# Shaping a nanobody against an archaeal YhbY protein

The target was a YhbY family RNA-binding protein from Archaea. The site consisted mostly of loops, bordered by strand and helix, and the binder was a nanobody.

Target sequence: MDKIKLKQHAKNLQPVLRIGKNGINENVVIEVEKLLKKRYIIKIKVLNNCPIEDIKQIIEFVLTKTGSELVSKVGNTFTIYRRKAKAK

Starting nanobody: QVQLVESGGGLVQAGGSLRLSCAASGSVSSIKIMGWYRQAPGKERELVAAINVGDGHPYYADSVKGRFTISRDNAKNTVYLQMNSLKPEDTAVYYCAAKTNGIKYNYWGQGTQVTVSS

Predicted structure:
Amino acid sequence: MDKIKLKQHAKNLQPVLRIGKNGINENVVIEVEKLLKKRYIIKIKVLNNCPIEDIKQIIEFVLTKTGSELVSKVGNTFTIYRRKAKAK
Amino acid sequence: QVQLVESGGGLVQAGGSLRLSCAASGSVSSIKIMGWYRQAPGKERELVAAINVGDGHPYYADSVKGRFTISRDNAKNTVYLQMNSLKPEDTAVYYCAAKTNGIKYNYWGQGTQVTVSS
């Protein structure tokens, strides 16, 4: 929505999820879903022991599987956003 | 300086098996991850399998899980890809790759052709 505010918020986030030796899989999707239910914006770090070298591939997987949007990418970190659904 | 040499490619009928080998030489103690990529004509190369040199932890692309097995012989600095239940869509040039620092694979072999006929 307000992309400038989202990018400013992202600068102050610490990674809450790390993608390492298991690469991208269903467990990554499950963990991202858990985090996005609590927070509308999260930062993710890709570790050097990750077998997948293309961070864009990792980002696309996460966005597609969780219906989130990319806010920013800095080095081996990226920040995603998803608006919470209204409570019933 | 790391050099990677693949072997074991060839022609095989669907349902068959092949075993690829990748021998590493040079500064082999610097290698953190070794893996196999493949590239079919007109497609981007894709990661097939990788193995952590330190603890032997494997990774597999979903398309090959249950059919391919990656392993390493520590004494020979050689990585193997056992390919079972081969399908025509596995046809590609298979490249060995190694990662010594950072997130990128910075050493690559020459490639070995695998052709699976139906």

All structures and outcomes here were computed, and none was tested experimentally. Residues are numbered sequentially along each chain, not by an antibody convention.

In the starting model, the nanobody's CDR2 loop lay against target Lys21, Asn22 and Gly23. CDR1 touched target Asn49, while CDR3 reached residues from Val46 to Ile55, as well as Asn76. Each trial modified the best design so far, called the parent. Substitutions always refer to the nanobody.

## Trial 1. Val53→Ala/Ile103→Arg

Val53 in CDR2 had no consistent contact with the target, whereas Ile103 in CDR3 rested against target Val46, Ile55 and Asn76. With both replaced, predicted binding was stronger, and the variant became the parent.

Arg103 packed against target Val46, Asn48 and Asn76, and hydrogen-bonded to Asn76 and the backbone of Ile52 and Glu53. Arginine plausibly suited this spot because its long stem can pack while its tip donates hydrogen bonds. Ala53 made no lasting contact, but the substitutions were not tested separately, so the gain belonged to the pair.

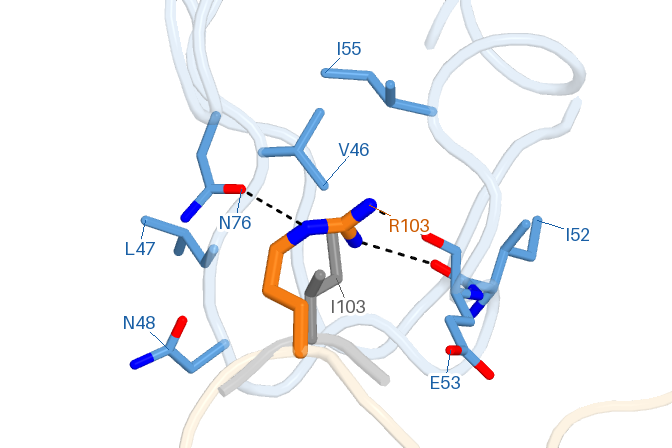
Ile103→Arg, with the old side chain in gray, the new one in orange and target residues, including Val46, Ile52, Glu53 and Asn76, in blue. Throughout, dashed lines are the polar contacts of just the one model drawn; the text goes by what most predictions agree on, which may be fewer bonds.

## Trial 2. Tyr105→Thr

Tyr105 in CDR3 lay against target Pro51 and Glu53 and hydrogen-bonded to the Pro51 backbone. Threonine made predicted binding far weaker.

Thr105 and nanobody Tyr37 formed hydrogen bonds to target Glu53, and Arg103 gained packing there, but position 105 no longer touched Pro51. The new contacts apparently could not replace a broad ring able to reach the proline.

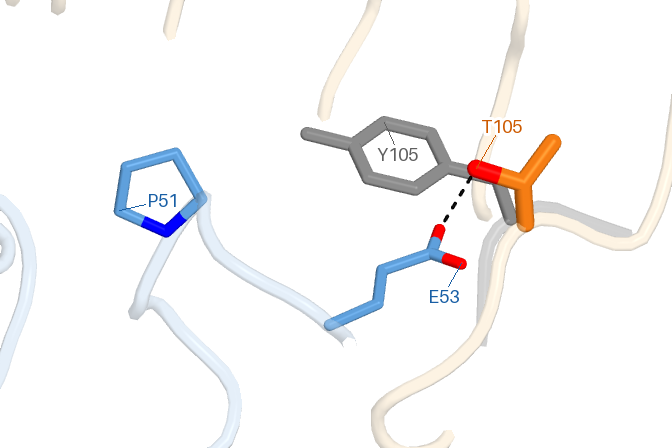
Tyr105→Thr beside target Pro51 and Glu53.

## Trial 3. Ile33→Val/Arg103→Gly

Ile33 in CDR1 leaned on target Asn49, and Arg103 linked the target's Ile52–Glu53 backbone to Asn76. Computed binding went down when both were shortened.

Val33 still met Asn49, and nanobody Asp55 gained packing against target Lys21, but Gly103 only grazed Asn48 and Glu53. Loss of the arginine's network was the likelier cause, although valine may have contributed.

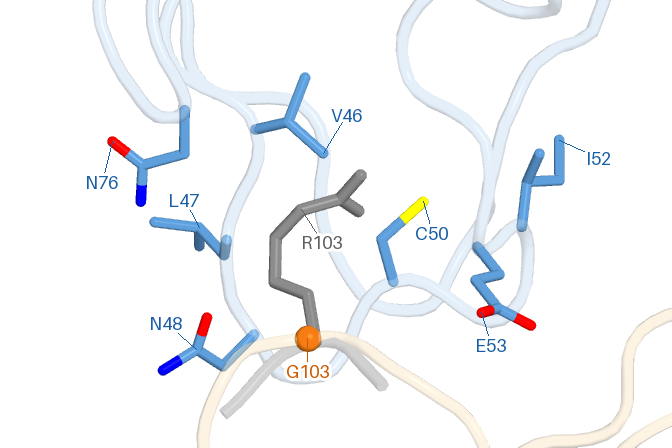
Arg103→Gly among target residues including Val46, Asn48, Glu53 and Asn76.

## Trial 4. Ile33→Arg

The isoleucine resting on target Asn49 was next exchanged for arginine. This variant ranked far below the parent.

It could not be placed reliably on the target, so its contacts were uncertain. A long, charged side chain may have been hard to accommodate where a compact, nonpolar one had fitted.

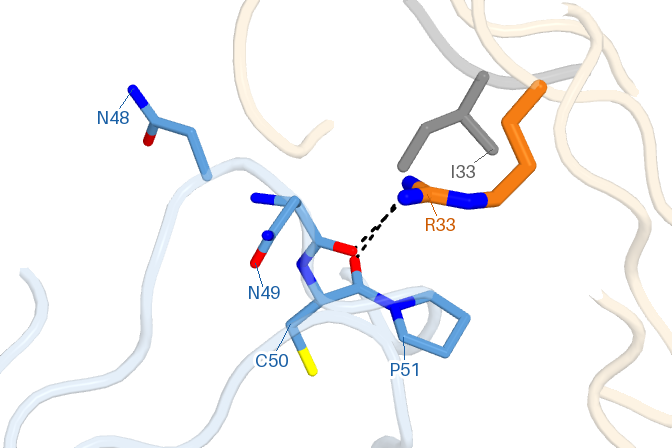
Ile33→Arg with target Asn48, Asn49, Cys50 and Pro51.

## Trial 5. Gly102→Asp

Gly102 in CDR3 made only glancing contact with target Asn48. Introducing aspartate was computed to be highly unfavorable.

Asp102 packed against Asn48 and hydrogen-bonded to it. However, nanobody Lys99 lost its hydrogen bond to the target's Cys50 backbone, and Arg103 lost its packing against Val46 and Asn48. The local gain seemed to come at the expense of the surrounding loop's fit.

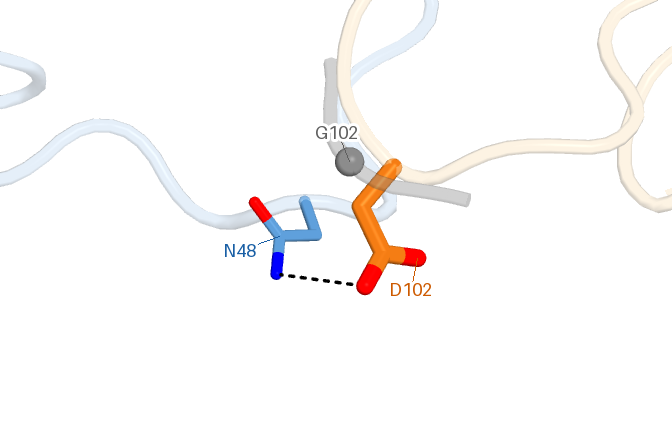
Gly102→Asp next to target Asn48.

## Trial 6. Asn52→Gln

Asn52 in CDR2 scarcely reached target Asn49. On changing it to glutamine, predicted affinity increased, and Gln52 joined Ala53 and Arg103 in the parent.

Gln52 lay against target Lys21 and hydrogen-bonded to the backbone of Asn49. Glutamine carries the same amide as asparagine on a chain longer by one methylene group, and that extra reach probably brought it within bonding distance.

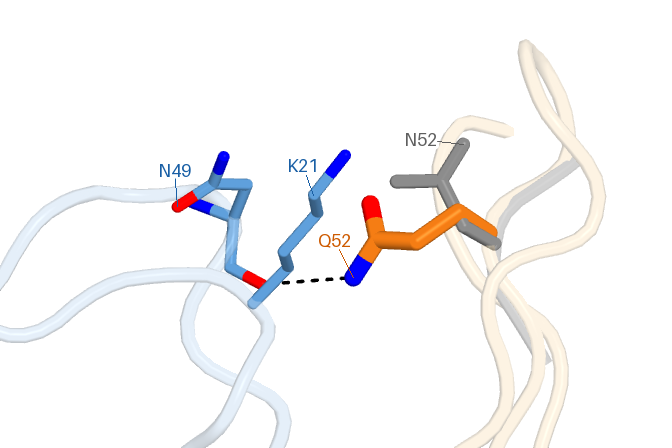
Asn52→Gln with target Lys21 and Asn49.

## Trial 7. Gln52→Tyr/Arg103→Trp

Aromatic residues replaced both Gln52, which contacted target Lys21 and Asn49, and Arg103, which spanned Val46, Asn48, Asn76 and the Ile52–Glu53 backbone. Predicted affinity decreased sharply.

Tyr52 kept the glutamine's contacts and added packing against Asn49, which nanobody Ile33 lost. Trp103 packed broadly and still hydrogen-bonded to Asn76, but not to the backbone of Ile52 or Glu53. Added bulk may have been a poor exchange for those bonds, though either substitution could have been responsible.

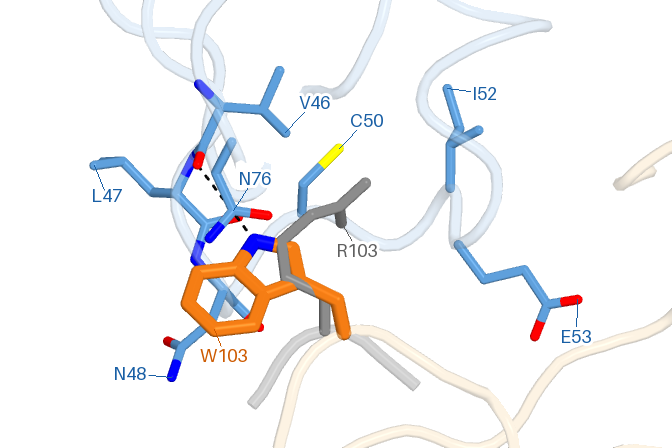
Arg103→Trp among target residues including Val46, Leu47, Asn48 and Asn76.

## Trial 8. Tyr105→Gln

Glutamine took the place of the tyrosine that covered target Pro51 and Glu53 and bonded to the Pro51 backbone. Computed binding went down steeply.

Gln105 merely brushed Glu53, and the interface rearranged. Nanobody Tyr37 took over the bond to Pro51 and Asn106 engaged Glu53, while Tyr59, Lys99 and Arg103 lost contacts with target Ile52, Cys50 and Val46, respectively. As with threonine, a polar side chain seemed unable to stand in for the ring.

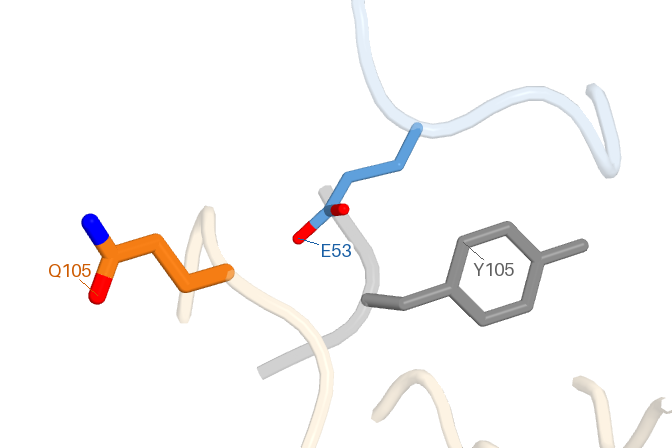
Tyr105→Gln near target Glu53, with the old binder superimposed on the new pose.

## Trial 9. Gly102→Asp/Arg103→Tyr

This trial changed neighbors in CDR3: the glycine skimming target Asn48 and the arginine bonded to Ile52, Glu53 and Asn76. The pair ranked much lower than the parent.

Asp102 hardly touched Asn48. Tyr103 packed against target Leu47, Asn48 and Asn76 but made none of the arginine's hydrogen bonds. Aspartate alone had been costly in an earlier parent, so the tyrosine's share of the loss was unclear.

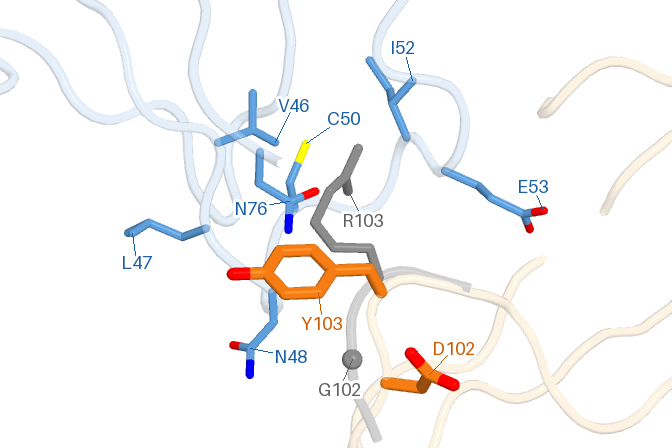
Gly102→Asp/Arg103→Tyr with target residues including Leu47, Asn48, Glu53 and Asn76.

## Trial 10. Tyr59→Phe

Tyr59 in CDR2 bridged two target loops, touching Asn22 and Gly23 in one and Pro51 and Ile52 in the other. With phenylalanine, predicted binding was essentially unchanged, and the parent kept its tyrosine.

Phe59 made the same contacts. This suggested that the ring did the work here and the hydroxyl added little.

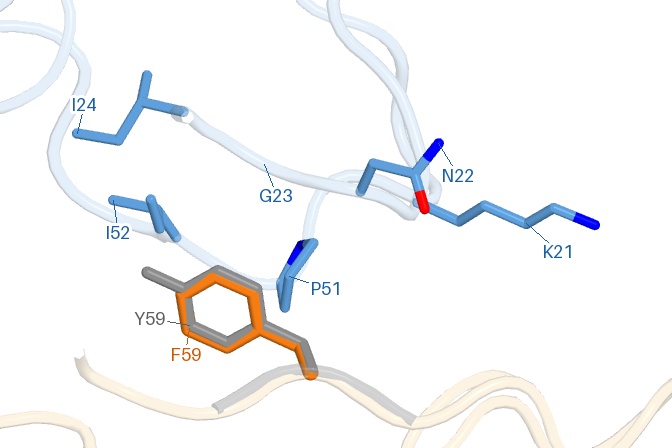
Tyr59→Phe among target residues including Asn22, Gly23, Pro51 and Ile52.

## Trial 11. Gly102→Asn

The glycine at the edge of target Asn48 was changed to asparagine. Predicted binding was weaker.

Asn102 packed against Asn48, but nanobody Lys99 lost its bond to target Cys50, and Arg103 lost its Val46 packing and its bond to Ile52. Because a neutral residue also disturbed these neighbors, charge alone was unlikely to explain the earlier aspartate result.

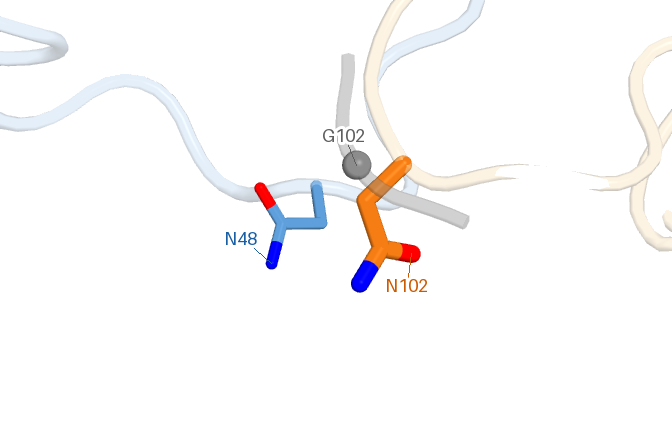
Gly102→Asn beside target Asn48.

## Trial 12. Tyr59→Asp/Gly102→Ala

Aspartate replaced the ring lying across target Asn22, Gly23, Pro51 and Ile52, while alanine replaced the glycine near Asn48. The combination was computed to be very unfavorable.

No dependable binding pose emerged. Putting a small, charged group against proline and isoleucine could have been costly, as could restricting the loop at position 102, but the effects could not be separated.

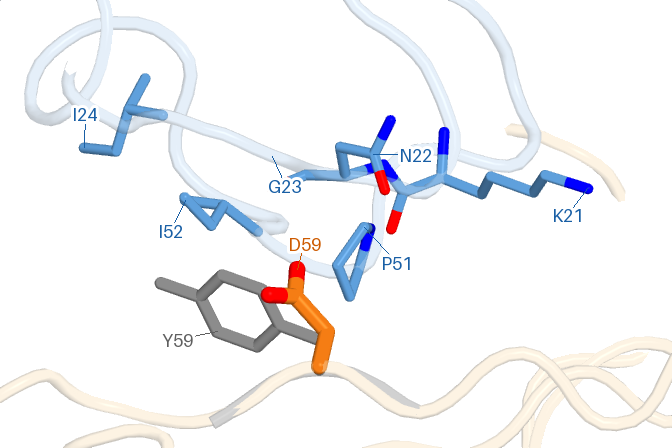
Tyr59→Asp near target Asn22, Gly23, Pro51 and Ile52, with the variant overlaid on the parent's pose.

## Trial 13. Lys99→Leu/Gly102→Ser

Lys99 in CDR3 hydrogen-bonded to the backbone of target Asn48 and Cys50, and Gly102 lightly touched Asn48. Replacing them with leucine and serine greatly decreased predicted affinity.

The modelled complex was too uncertain for contacts to be assigned. Leucine's side chain cannot donate hydrogen bonds, which offered one explanation, and the loss of glycine offered another.

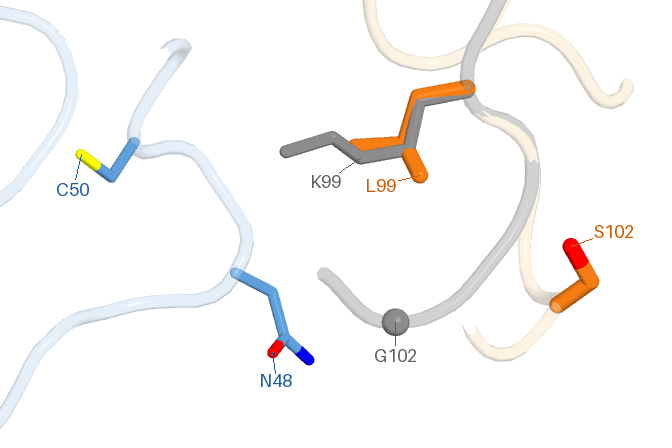
Lys99→Leu/Gly102→Ser near target Asn48 and Cys50, with the variant overlaid on the parent's pose.

## Trial 14. Ile33→Pro/Tyr59→His

Ile33 supplied packing against target Asn49, and Tyr59 against Asn22, Gly23, Pro51 and Ile52. With proline and histidine in their places, the design ranked far lower.

Its position on the target was again unresolved. Proline may have distorted CDR1, or the smaller, more polar histidine ring may have covered the target loops poorly.

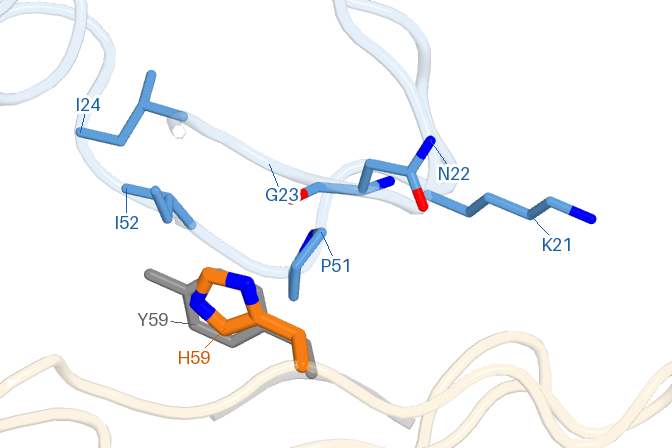
Tyr59→His with target residues including Asn22, Gly23, Pro51 and Ile52.

## Trial 15. Arg103→Ser

Arg103, which packed against target Val46, Asn48 and Asn76 and bonded to Ile52, Glu53 and Asn76, was changed alone to serine. Computed binding went down.

Ser103 made only faint contact with Asn48, Glu53 and Asn76. This single substitution supported a direct role for arginine: serine can also donate a hydrogen bond, but was presumably too short to reach the same partners.

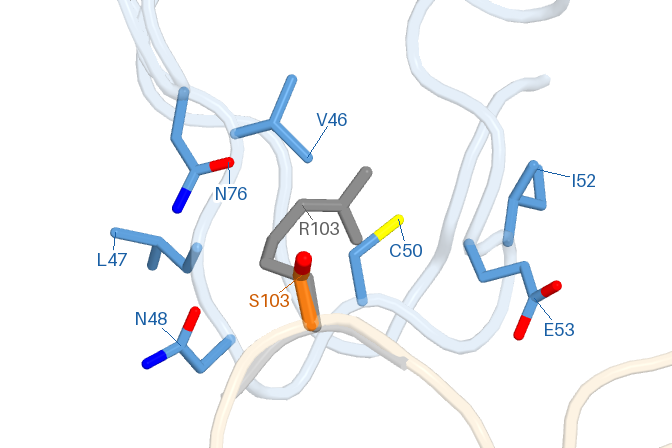
Arg103→Ser among target residues including Asn48, Ile52, Glu53 and Asn76.

## Trial 16. Gly102→Leu

Leucine was substituted for the glycine that grazed target Asn48. Predicted affinity decreased.

Leu102 likewise made little contact with Asn48, so the contacts did not explain the result. Taken with aspartate and asparagine, it suggested that the loop benefited from glycine's small size or backbone freedom.

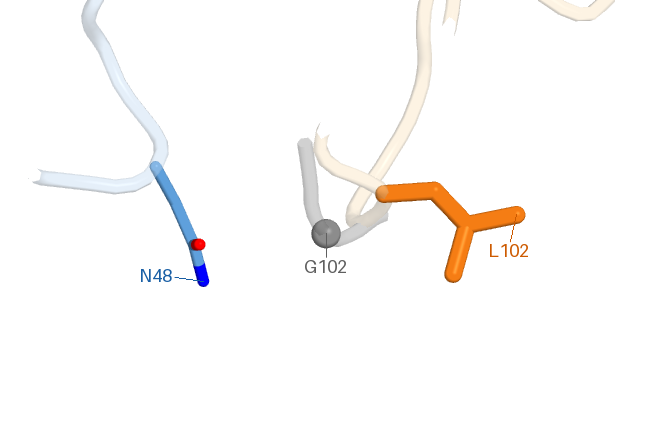
Gly102→Leu next to target Asn48.

## The resulting design

The best design was that of trial 6, carrying Asn52→Gln/Val53→Ala/Ile103→Arg. It ranked far higher than the starting nanobody, and its interface was predicted with confidence.

Final nanobody: QVQLVESGGGLVQAGGSLRLSCAASGSVSSIKIMGWYRQAPGKERELVAAIQAGDGHPYYADSVKGRFTISRDNAKNTVYLQMNSLKPEDTAVYYCAAKTNGRKYNYWGQGTQVTVSS

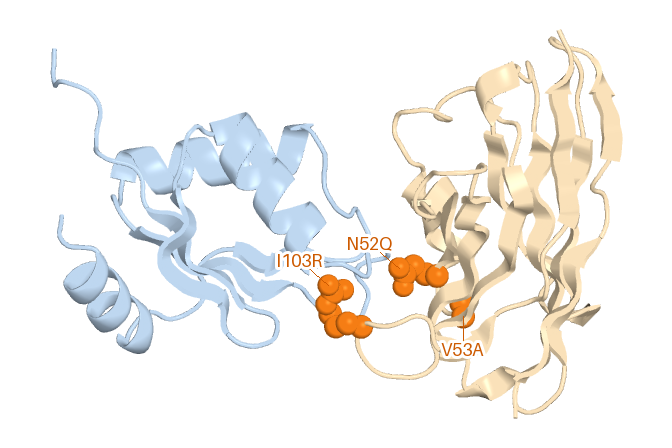
The final complex, with the target in pale blue, the nanobody in pale orange and the side chains that differ from the start as orange spheres.

## What the predictions favored

The predictions favored side chains long enough to hydrogen-bond to the backbone of the target's Asn48–Glu53 loop. Nanobody Gln52 and Arg103 both did so, as did Lys99, although it was never changed alone.

Aromatic packing around target Pro51 was also favored, with tyrosine at nanobody position 105 and either tyrosine or phenylalanine at 59. Compact, nonpolar Ile33 suited target Asn49, and glycine was preferred at 102 despite its minimal contact. The remaining nanobody contacts were untested: Asp55 formed a salt bridge with target Lys21, His57 met Lys21 and Asn22, framework Leu47 covered Pro51 and Ile52, and Lys104 lay against Glu53.

The predictions argued against adding a side chain at 102, shortening 103, placing arginine at 33 or exchanging the ring at 105 for a smaller polar group. Aromatics at 52 and 103 were also disfavored, though only in paired substitutions. In these models, a new contact was worth little if it displaced the packing and backbone hydrogen bonds around it.